Interviewer: One aspartate on the target's helix meets two positive side chains from our nanobody. What are we looking at?

The target is a secretion system C-terminal sorting domain-containing protein, possibly just one domain: MKEVTLLFLTIFAVLQSFAQNPDPELFKTWNLYKMEFDFGGPLYIEDIDPPIHPTLTIFEDLSFEGYGACNSFSGNFLYDEILDKLRPYNYSDTTEDCETEFHDDFELYYFEYFSLNQAHFYGIEISSSDNLQHLYFGQGQLGYWLDFIAGEPLSIKDNNSEKFKLYPNPASDQLFIKSEDAQIIKTIVYSVSGKRIMDIVPANESINIAVLAKGMYFLEITTSEGKSVEKFIKK

The starting nanobody is: QLQLVESGGGLVQAGGSMRLSCAASRNIDGYVMGWHRQAPGKQRELVAKIANELPLYADSVKGRFTISRDNTKNTVYLQMNSLKVEDTAVYYCAARTFSSSDYYWGQGTQVTVSS

Co-folded model of the target and the binder:
């Protein structure tokens, strides 16, 4: 009976050792640093003029949202636990013409990684060249991949209580902030890419967002007790 | 240095089909490849372009034209179906790499759609 129990536990342990979960470091905002091509690359994002700040945010439920040069995108990943790959589906994007043809061409290549039904490998490591956390994503065996650098983590997970409510959501001209316990010192609006859009000192527990383009944003709220981040939609 | 040579143009009746080819002189991996056209007295306009697999079409050709590429042959294609008289133009192959803001252009091939 003990040897049968030990064999069952050993078999169960072996089966569990083949099951994989996505690397938990995946779940954050990533800033695109570089696109690699088998021939004719790399493209360093910092060399693009006018400047752009492309991003990919991956959530714990494997949904994703991102920004290119002038358009945003979203979708979901299926995780292939056997091959340790991510397959996009339910892809959606906006379709505005960007400021330049170069920006349009960049988005065509960048969005392809998320719009095609193709599983991509991924890898996360701290690079010895810059001591920053990188996400590599794509078809590295074929010479095509994205190189992201970790952005600031979303602090929604670091705030274990919902201390603030934003309303109305979606909002038009004003966004009200209901707080249970602390005076708001300042707020910072970030794009879905993590780009700082504006700093606002609230008046009467509200902020004026009339100047924002339609879309999704994050609001970082600073109080005497610390910082938190809340999501809102501008209509 | 990159050379683009179009072929497959000619005369076709309205409602007909035609396939254009663009042969590149070297590997086109990492290029955005495209087709543009210029009708007499008009400015050159985008017809279609393609990244690795993702195409983009001008509204006037959506559903009728298909761009594709074969990187093993360094060749880009434009399949044109349901041709209209207004599709009459010189068609140019175009290429851009991200290491340069410049486009490379072919010499063009004439497409004439007769009614």
């Amino acid at each position: 009976m003990k040897e049968v129990t030990l064999l069952f536990l050993t078999i169960f342990a072996v089966l569990q050792s083949f099951a994989q979960n996505p690397d938990p470091e995946l779940f954050k905002t990533w800033n695109l640093y570089k696109m690699e091509f088998d021939f004719g690359g790399p493209l360093y994002i910092e060399d693009i003029d006018p400047p752009i700040h492309p991003t990919l945010t991956i959530f714990e439920d494997l949904s994703f949202e991102g920004y290119g040069a002038c358009n945003s995108f979203s979708g979901n990943f299926l995780y292939d636990e056997i091959l340790d790959k991510l397959r996009p589906y339910n892809y959606s994007d906006t379709t505005e013409d960007c400021e330049t043809e170069f920006h349009d061409d960049f988005e065509l290549y960048y969005f392809e990684y998320f719009s095609l039904n193709q599983a991509h490998f991924y890898g996360i490591e701290i690079s010895s060249s810059d001591n920053l956390q990188h996400l590599y994503f794509g078809q590295g065996q074929l010479g095509y991949w994205l190189d992201f650098i970790a952005g600031e983590p979303l602090s929604i997970k670091d705030n274990n209580s919902e201390k603030f409510k934003l309303y109305p959501n979606p909002a038009s001209d004003q966004l009200f902030i209901k707080s249970e316990d602390a005076q708001i010192i300042k707020t910072i609006v970030y794009s879905v890419s993590g780009k700082r859009i504006m700093d606002i000192v609230p008046a009467n527990e509200s902020i004026n967002i009339a100047v924002l383009a339609k879309g999704m944003y994050f609001l970082e709220i600073t109080t005497s007790e610390g910082k938190s981040v809340e999501k809102f939609i501008k209509k | 240095q990159l050379q683009l040579v179009e072929s497959g143009g000619g005369l076709v009746q309205a409602g007909g089909s035609m396939r254009l080819s663009c042969a590149a002189s070297r590997n086109i991996d990492g290029y955005v490849m495209g087709w543009h056209r210029q009708a007499p007295g008009k400015q050159r306009e985008l017809v279609a372009k393609i990244a690795n697999e993702l195409p983009l079409y001008a509204d006037s050709v959506k559903g009728r034209f298909t761009i594709s590429r074969d990187n093993t042959k360094n060749t880009v294609y434009l399949q044109m179906n349901s041709l209209k008289v207004e599709d009459t133009a010189v068609y140019y192959c175009a290429a851009r790499t991200f290491s340069s803001s410049d486009y490379y252009w072919g010499q063009g091939t004439q497409v004439t759609v007769s009614s």

Designer: That is target D105, numbering each chain sequentially. Binder K49 and R96 form salt bridges with it, while binder F98 nestles among target F37, L43, F102, F106 and Y109. All structures and outcomes here are computed predictions, with no binding measured.

Interviewer: What does G30->M + E53->N do, in CDR1 and CDR2?

Designer: It ranks far lower than the start, our baseline. Binder G30 grazes target F37, F39 and Y109, and E53 contacts target E112 and L116. The variant has no reliable placement, so crowding by methionine is only a guess.

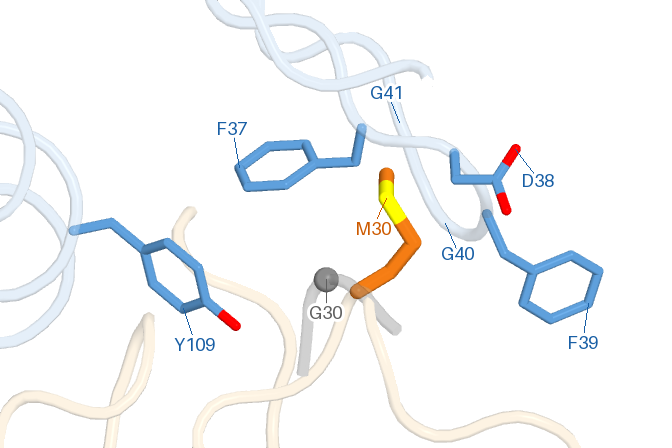
G30->M overlaid on the baseline pose near target F37, F39 and Y109, with the old residue gray, the new orange and the target blue. The close-ups each come from a single predicted structure, whose polar contacts are dashed; the description keeps to bonds found in a majority of the models.

Interviewer: And R96->K + T97->D, in CDR3?

Designer: The predicted effect is strongly negative, and the pose uncertain. Binder R96 bridges target E101 and D105, while T97 has no steady contact. Lysine keeps the charge, but an added aspartate may be unwelcome near those acids.

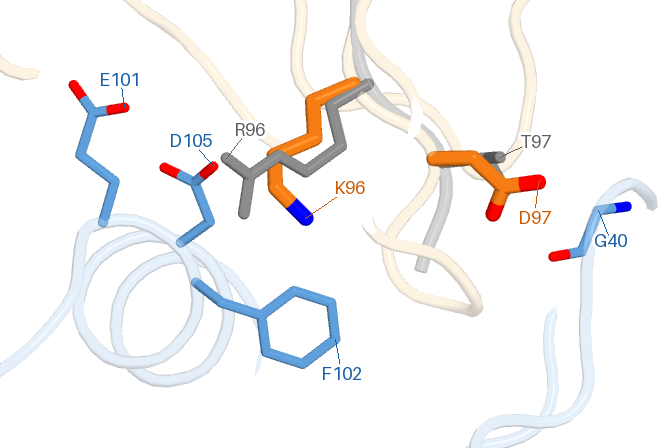
R96->K + T97->D overlaid on the baseline pose near target E101, F102 and D105.

Interviewer: What about N27->S + A51->S?

Designer: It ranks lower, with no dependable pose. Binder N27 only brushes target F39, whereas A51 rests against target L108 and Y109, a greasy spot that may suit a hydroxyl poorly.

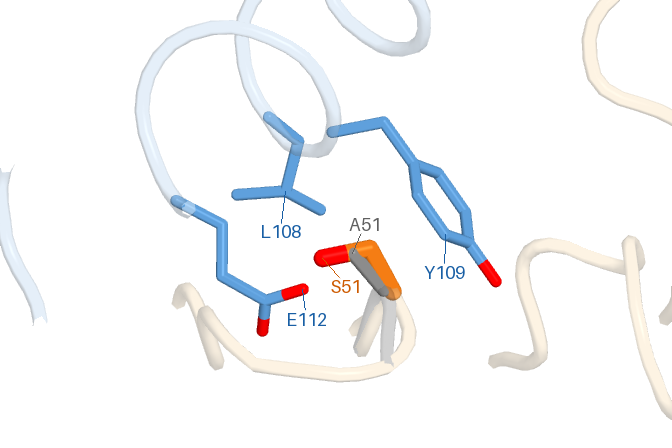
A51->S overlaid on the baseline pose near target L108, Y109 and E112.

Interviewer: How does E53->V + L56->K fare, in CDR2?

Designer: It is predicted to bind far better and becomes the baseline. Binder L56 hardly reached target L108; lysine lies against it and target D104, and forms a salt bridge with target D97. Valine keeps the contact with target L116, though backbone hydrogen bonds to target E112 and Y109 disappear. Removing an acid and adding a base plausibly suits this acidic surface.

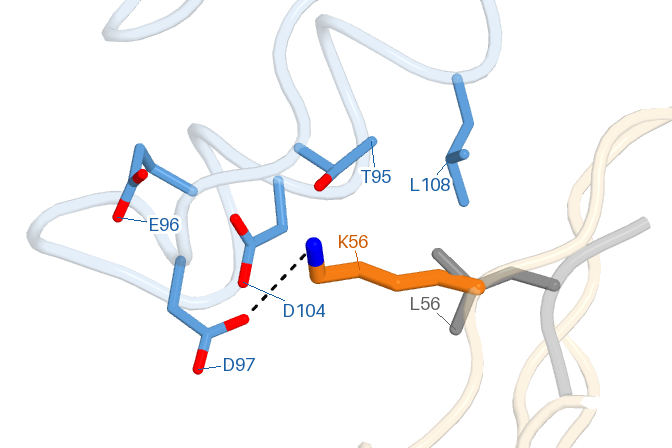
L56->K with target D97, D104 and L108.

Interviewer: What happens with P55->A + Y103->F?

Designer: It is a much poorer predicted binder. Binder position 55 skims target L108 either way. Phenylalanine lacks the hydroxyl of Y103, and the hydrogen bond to target E101 goes. Binder K56 also loses packing against target D97 and D104, so either loss could matter.

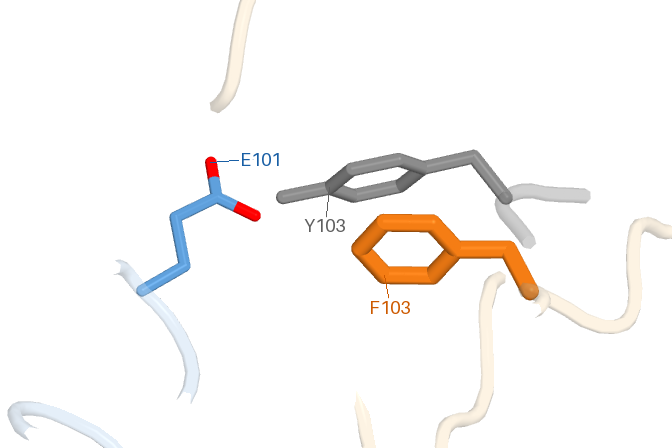
Y103->F with target E101.

Interviewer: And G30->N + V53->Y?

Designer: It ranks far lower. Asparagine now leans on target F39, and tyrosine meets target L116 as valine did. The contacts don't explain the drop.

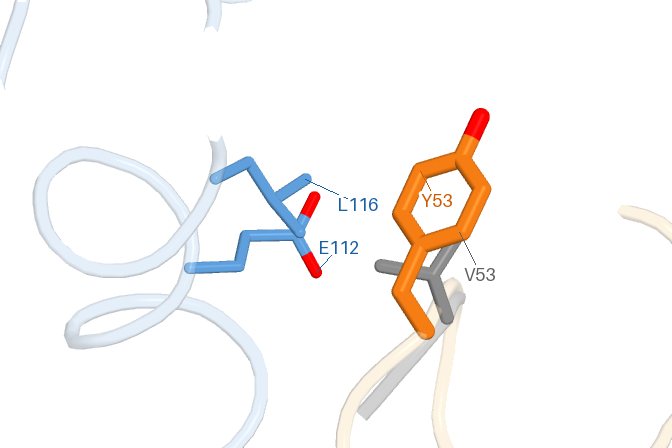
V53->Y with target E112 and L116.

Interviewer: What of Y31->R + Y103->E?

Designer: It is predicted to bind much worse. Binder R31 gains a backbone hydrogen bond to target Y109, but E103 replaces a hydrogen bond to target E101 with likely repulsion. Binder N52 and L54 also lose contact with target E112 and F111, respectively.

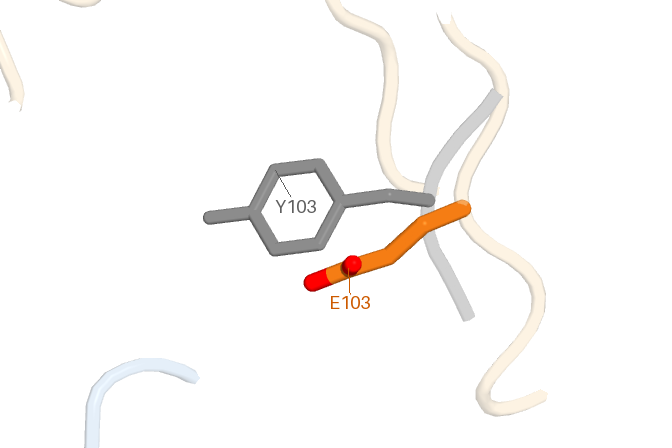
Y103->E, with the baseline binder overlaid on the variant's pose.

Interviewer: How about V32->L + P55->L?

Designer: The predicted effect is strongly negative, leaving no trustworthy pose. Binder V32 sits against target D105 and Y109, where leucine may fit badly. Replacing proline could also loosen CDR2.

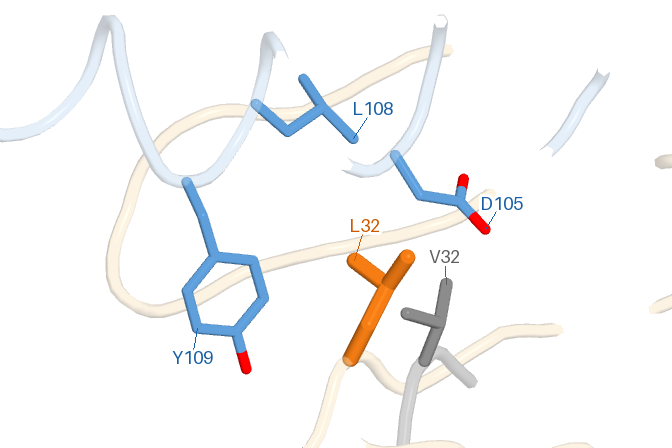
V32->L with target D105, L108 and Y109.

Interviewer: And G30->N + V53->E?

Designer: It ranks far lower. Unlike the variant pairing N30 with Y53, it cannot be placed confidently. That suggests an acid at binder position 53 is unfavorable near target E112, although the starting design accommodates one.

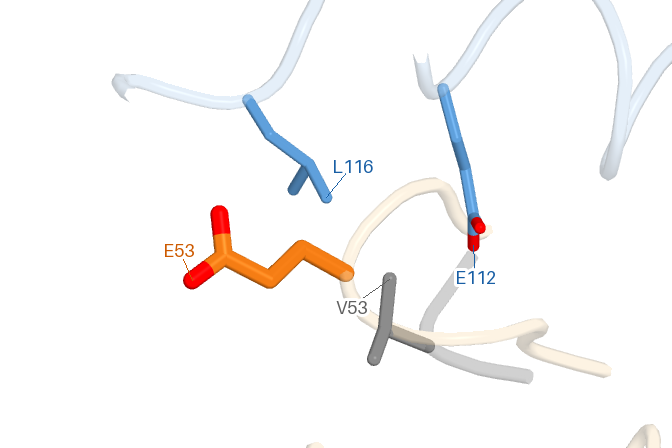
V53->E with target E112 and L116.

Interviewer: What does G30->R + K56->A give?

Designer: A far poorer predicted binder, in a different pose. Binder A56 loses the salt bridge to target D97 and ends up near target F39 and Y109, while R30 pairs with target D97 and D104. The acidic patch seems to draw in the relocated positive charge.

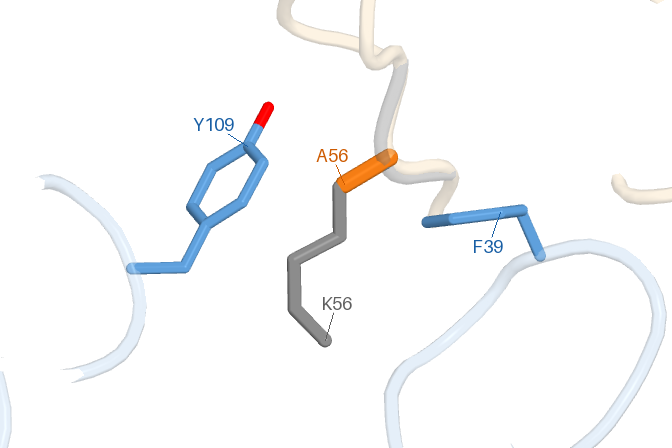
K56->A near target F39 and Y109, with the baseline binder overlaid on the variant's pose.

Interviewer: And N52->T + L54->G, in CDR2?

Designer: It is predicted to bind much worse, with its placement unresolved. In the baseline, binder N52 hydrogen-bonds to target E112, and L54 covers target L108 and F111. Glycine offers no such cover, and threonine may miss the bond.

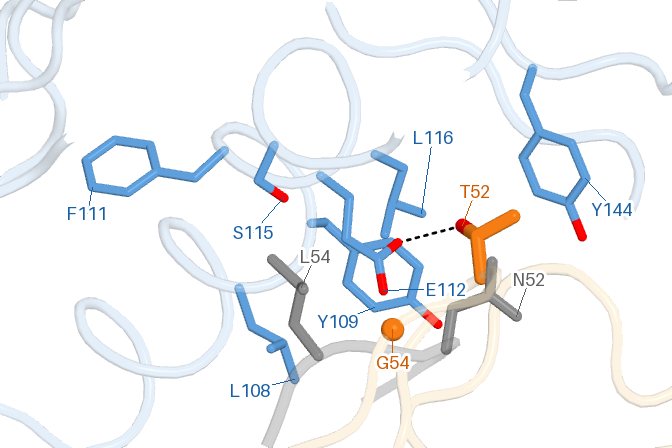
N52->T + L54->G with target L108, Y109, F111 and E112.

Interviewer: What about K49->R + F98->N?

Designer: It ranks far lower and has no convincing pose. A small polar asparagine probably cannot replace binder F98 in the target's aromatic pocket. Arginine may also disturb the pairing of binder K49 with target D105; the two effects can't be separated.

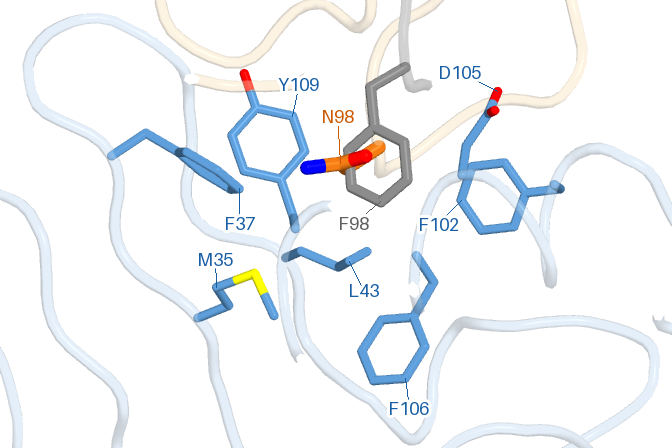
F98->N with target F37, L43, F102, F106 and Y109.

Interviewer: How does V32->I + R96->K do?

Designer: The predicted effect is positive, making this the baseline. Isoleucine keeps valine's contacts with target D105 and Y109, adding a carbon while retaining the branching next to the backbone that leucine lacks. Binder K96 keeps the salt bridge to target D105 but now simply lies against target E101. Neither substitution earns sole credit, though lysine's acceptance here casts suspicion on T97->D in the earlier pair.

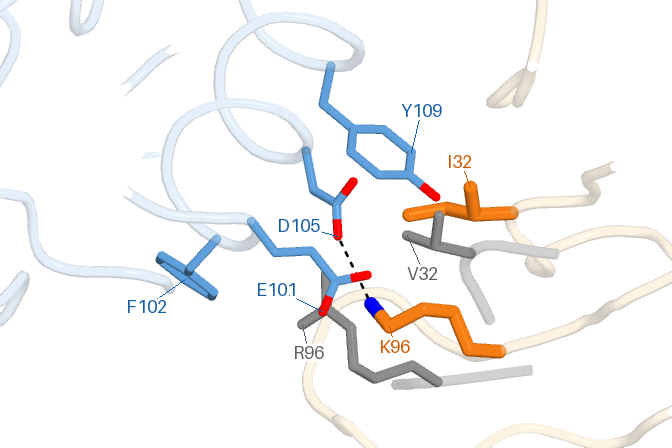
V32->I + R96->K with target E101, D105 and Y109.

Interviewer: And K56->S + Y57->F?

Designer: It is a much poorer predicted binder. In this baseline, binder K56 bridges target D97 and D104 and hydrogen-bonds to the backbone of target E96. Serine loses all that, while position 57 has no steady contact either way. New backbone bonds to target E112 apparently don't compensate.

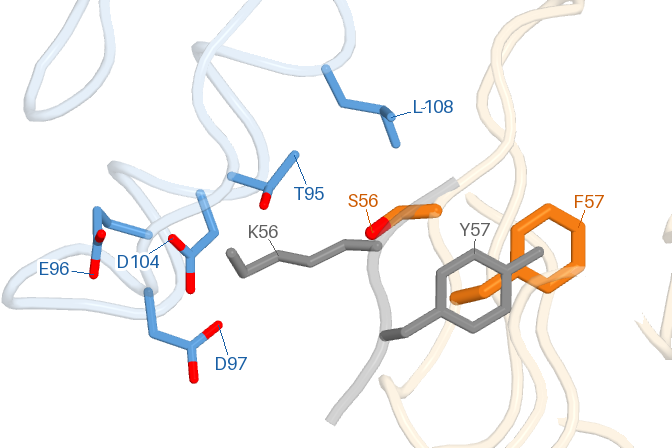
K56->S + Y57->F with target E96, D97, D104 and L108.

Interviewer: What happens with L54->K + S101->T?

Designer: It ranks lower. Binder K54 keeps leucine's neighbors, reaches target Y91 and forms a salt bridge with target D93, while binder position 101 makes no lasting contact. These gains don't explain the result; perhaps holding a charge beside target L108 and F111 costs more than they return.

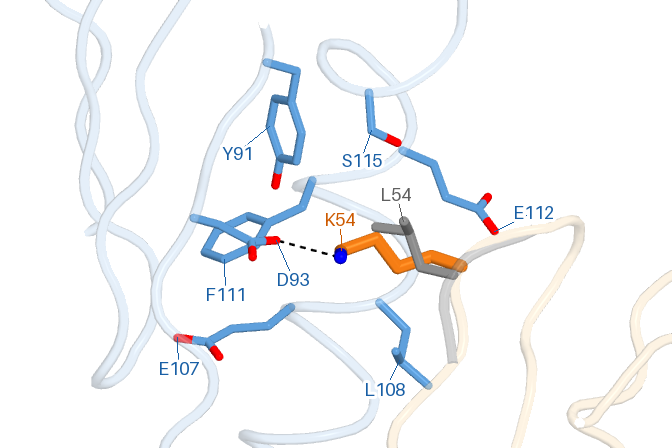
L54->K with target Y91, D93, L108 and F111.

Interviewer: Which design comes out best overall?

Designer: The one carrying V32->I + E53->V + L56->K + R96->K. It ranks far higher than the start, with a confidently predicted interface: QLQLVESGGGLVQAGGSMRLSCAASRNIDGYIMGWHRQAPGKQRELVAKIANVLPKYADSVKGRFTISRDNTKNTVYLQMNSLKVEDTAVYYCAAKTFSSSDYYWGQGTQVTVSS

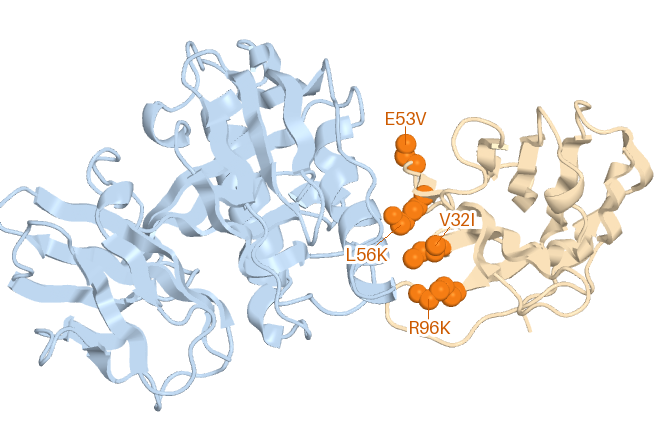
The final complex, with the target pale blue, the binder pale orange and the substituted side chains as orange spheres.

Interviewer: So what does this target want from a binder?

Designer: The predictions favor positive charges around a hydrophobic center, though paired substitutions make each position's role an inference. Binder positions 49 and 96 want bases facing target D105, and 56 a lysine reaching target D97 and D104. Keep binder F98 in the aromatic pocket, with nonpolar side chains at 32, 51, 53 and 54 along target L108, Y109, F111 and L116. Binder N52 and Y103 supply hydrogen bonds to target E112 and E101.

On the binder, avoid acids near the target's acids, side chains in place of G30, and polar replacements at the hydrophobic contacts. An extra salt bridge alone does not guarantee better predicted binding.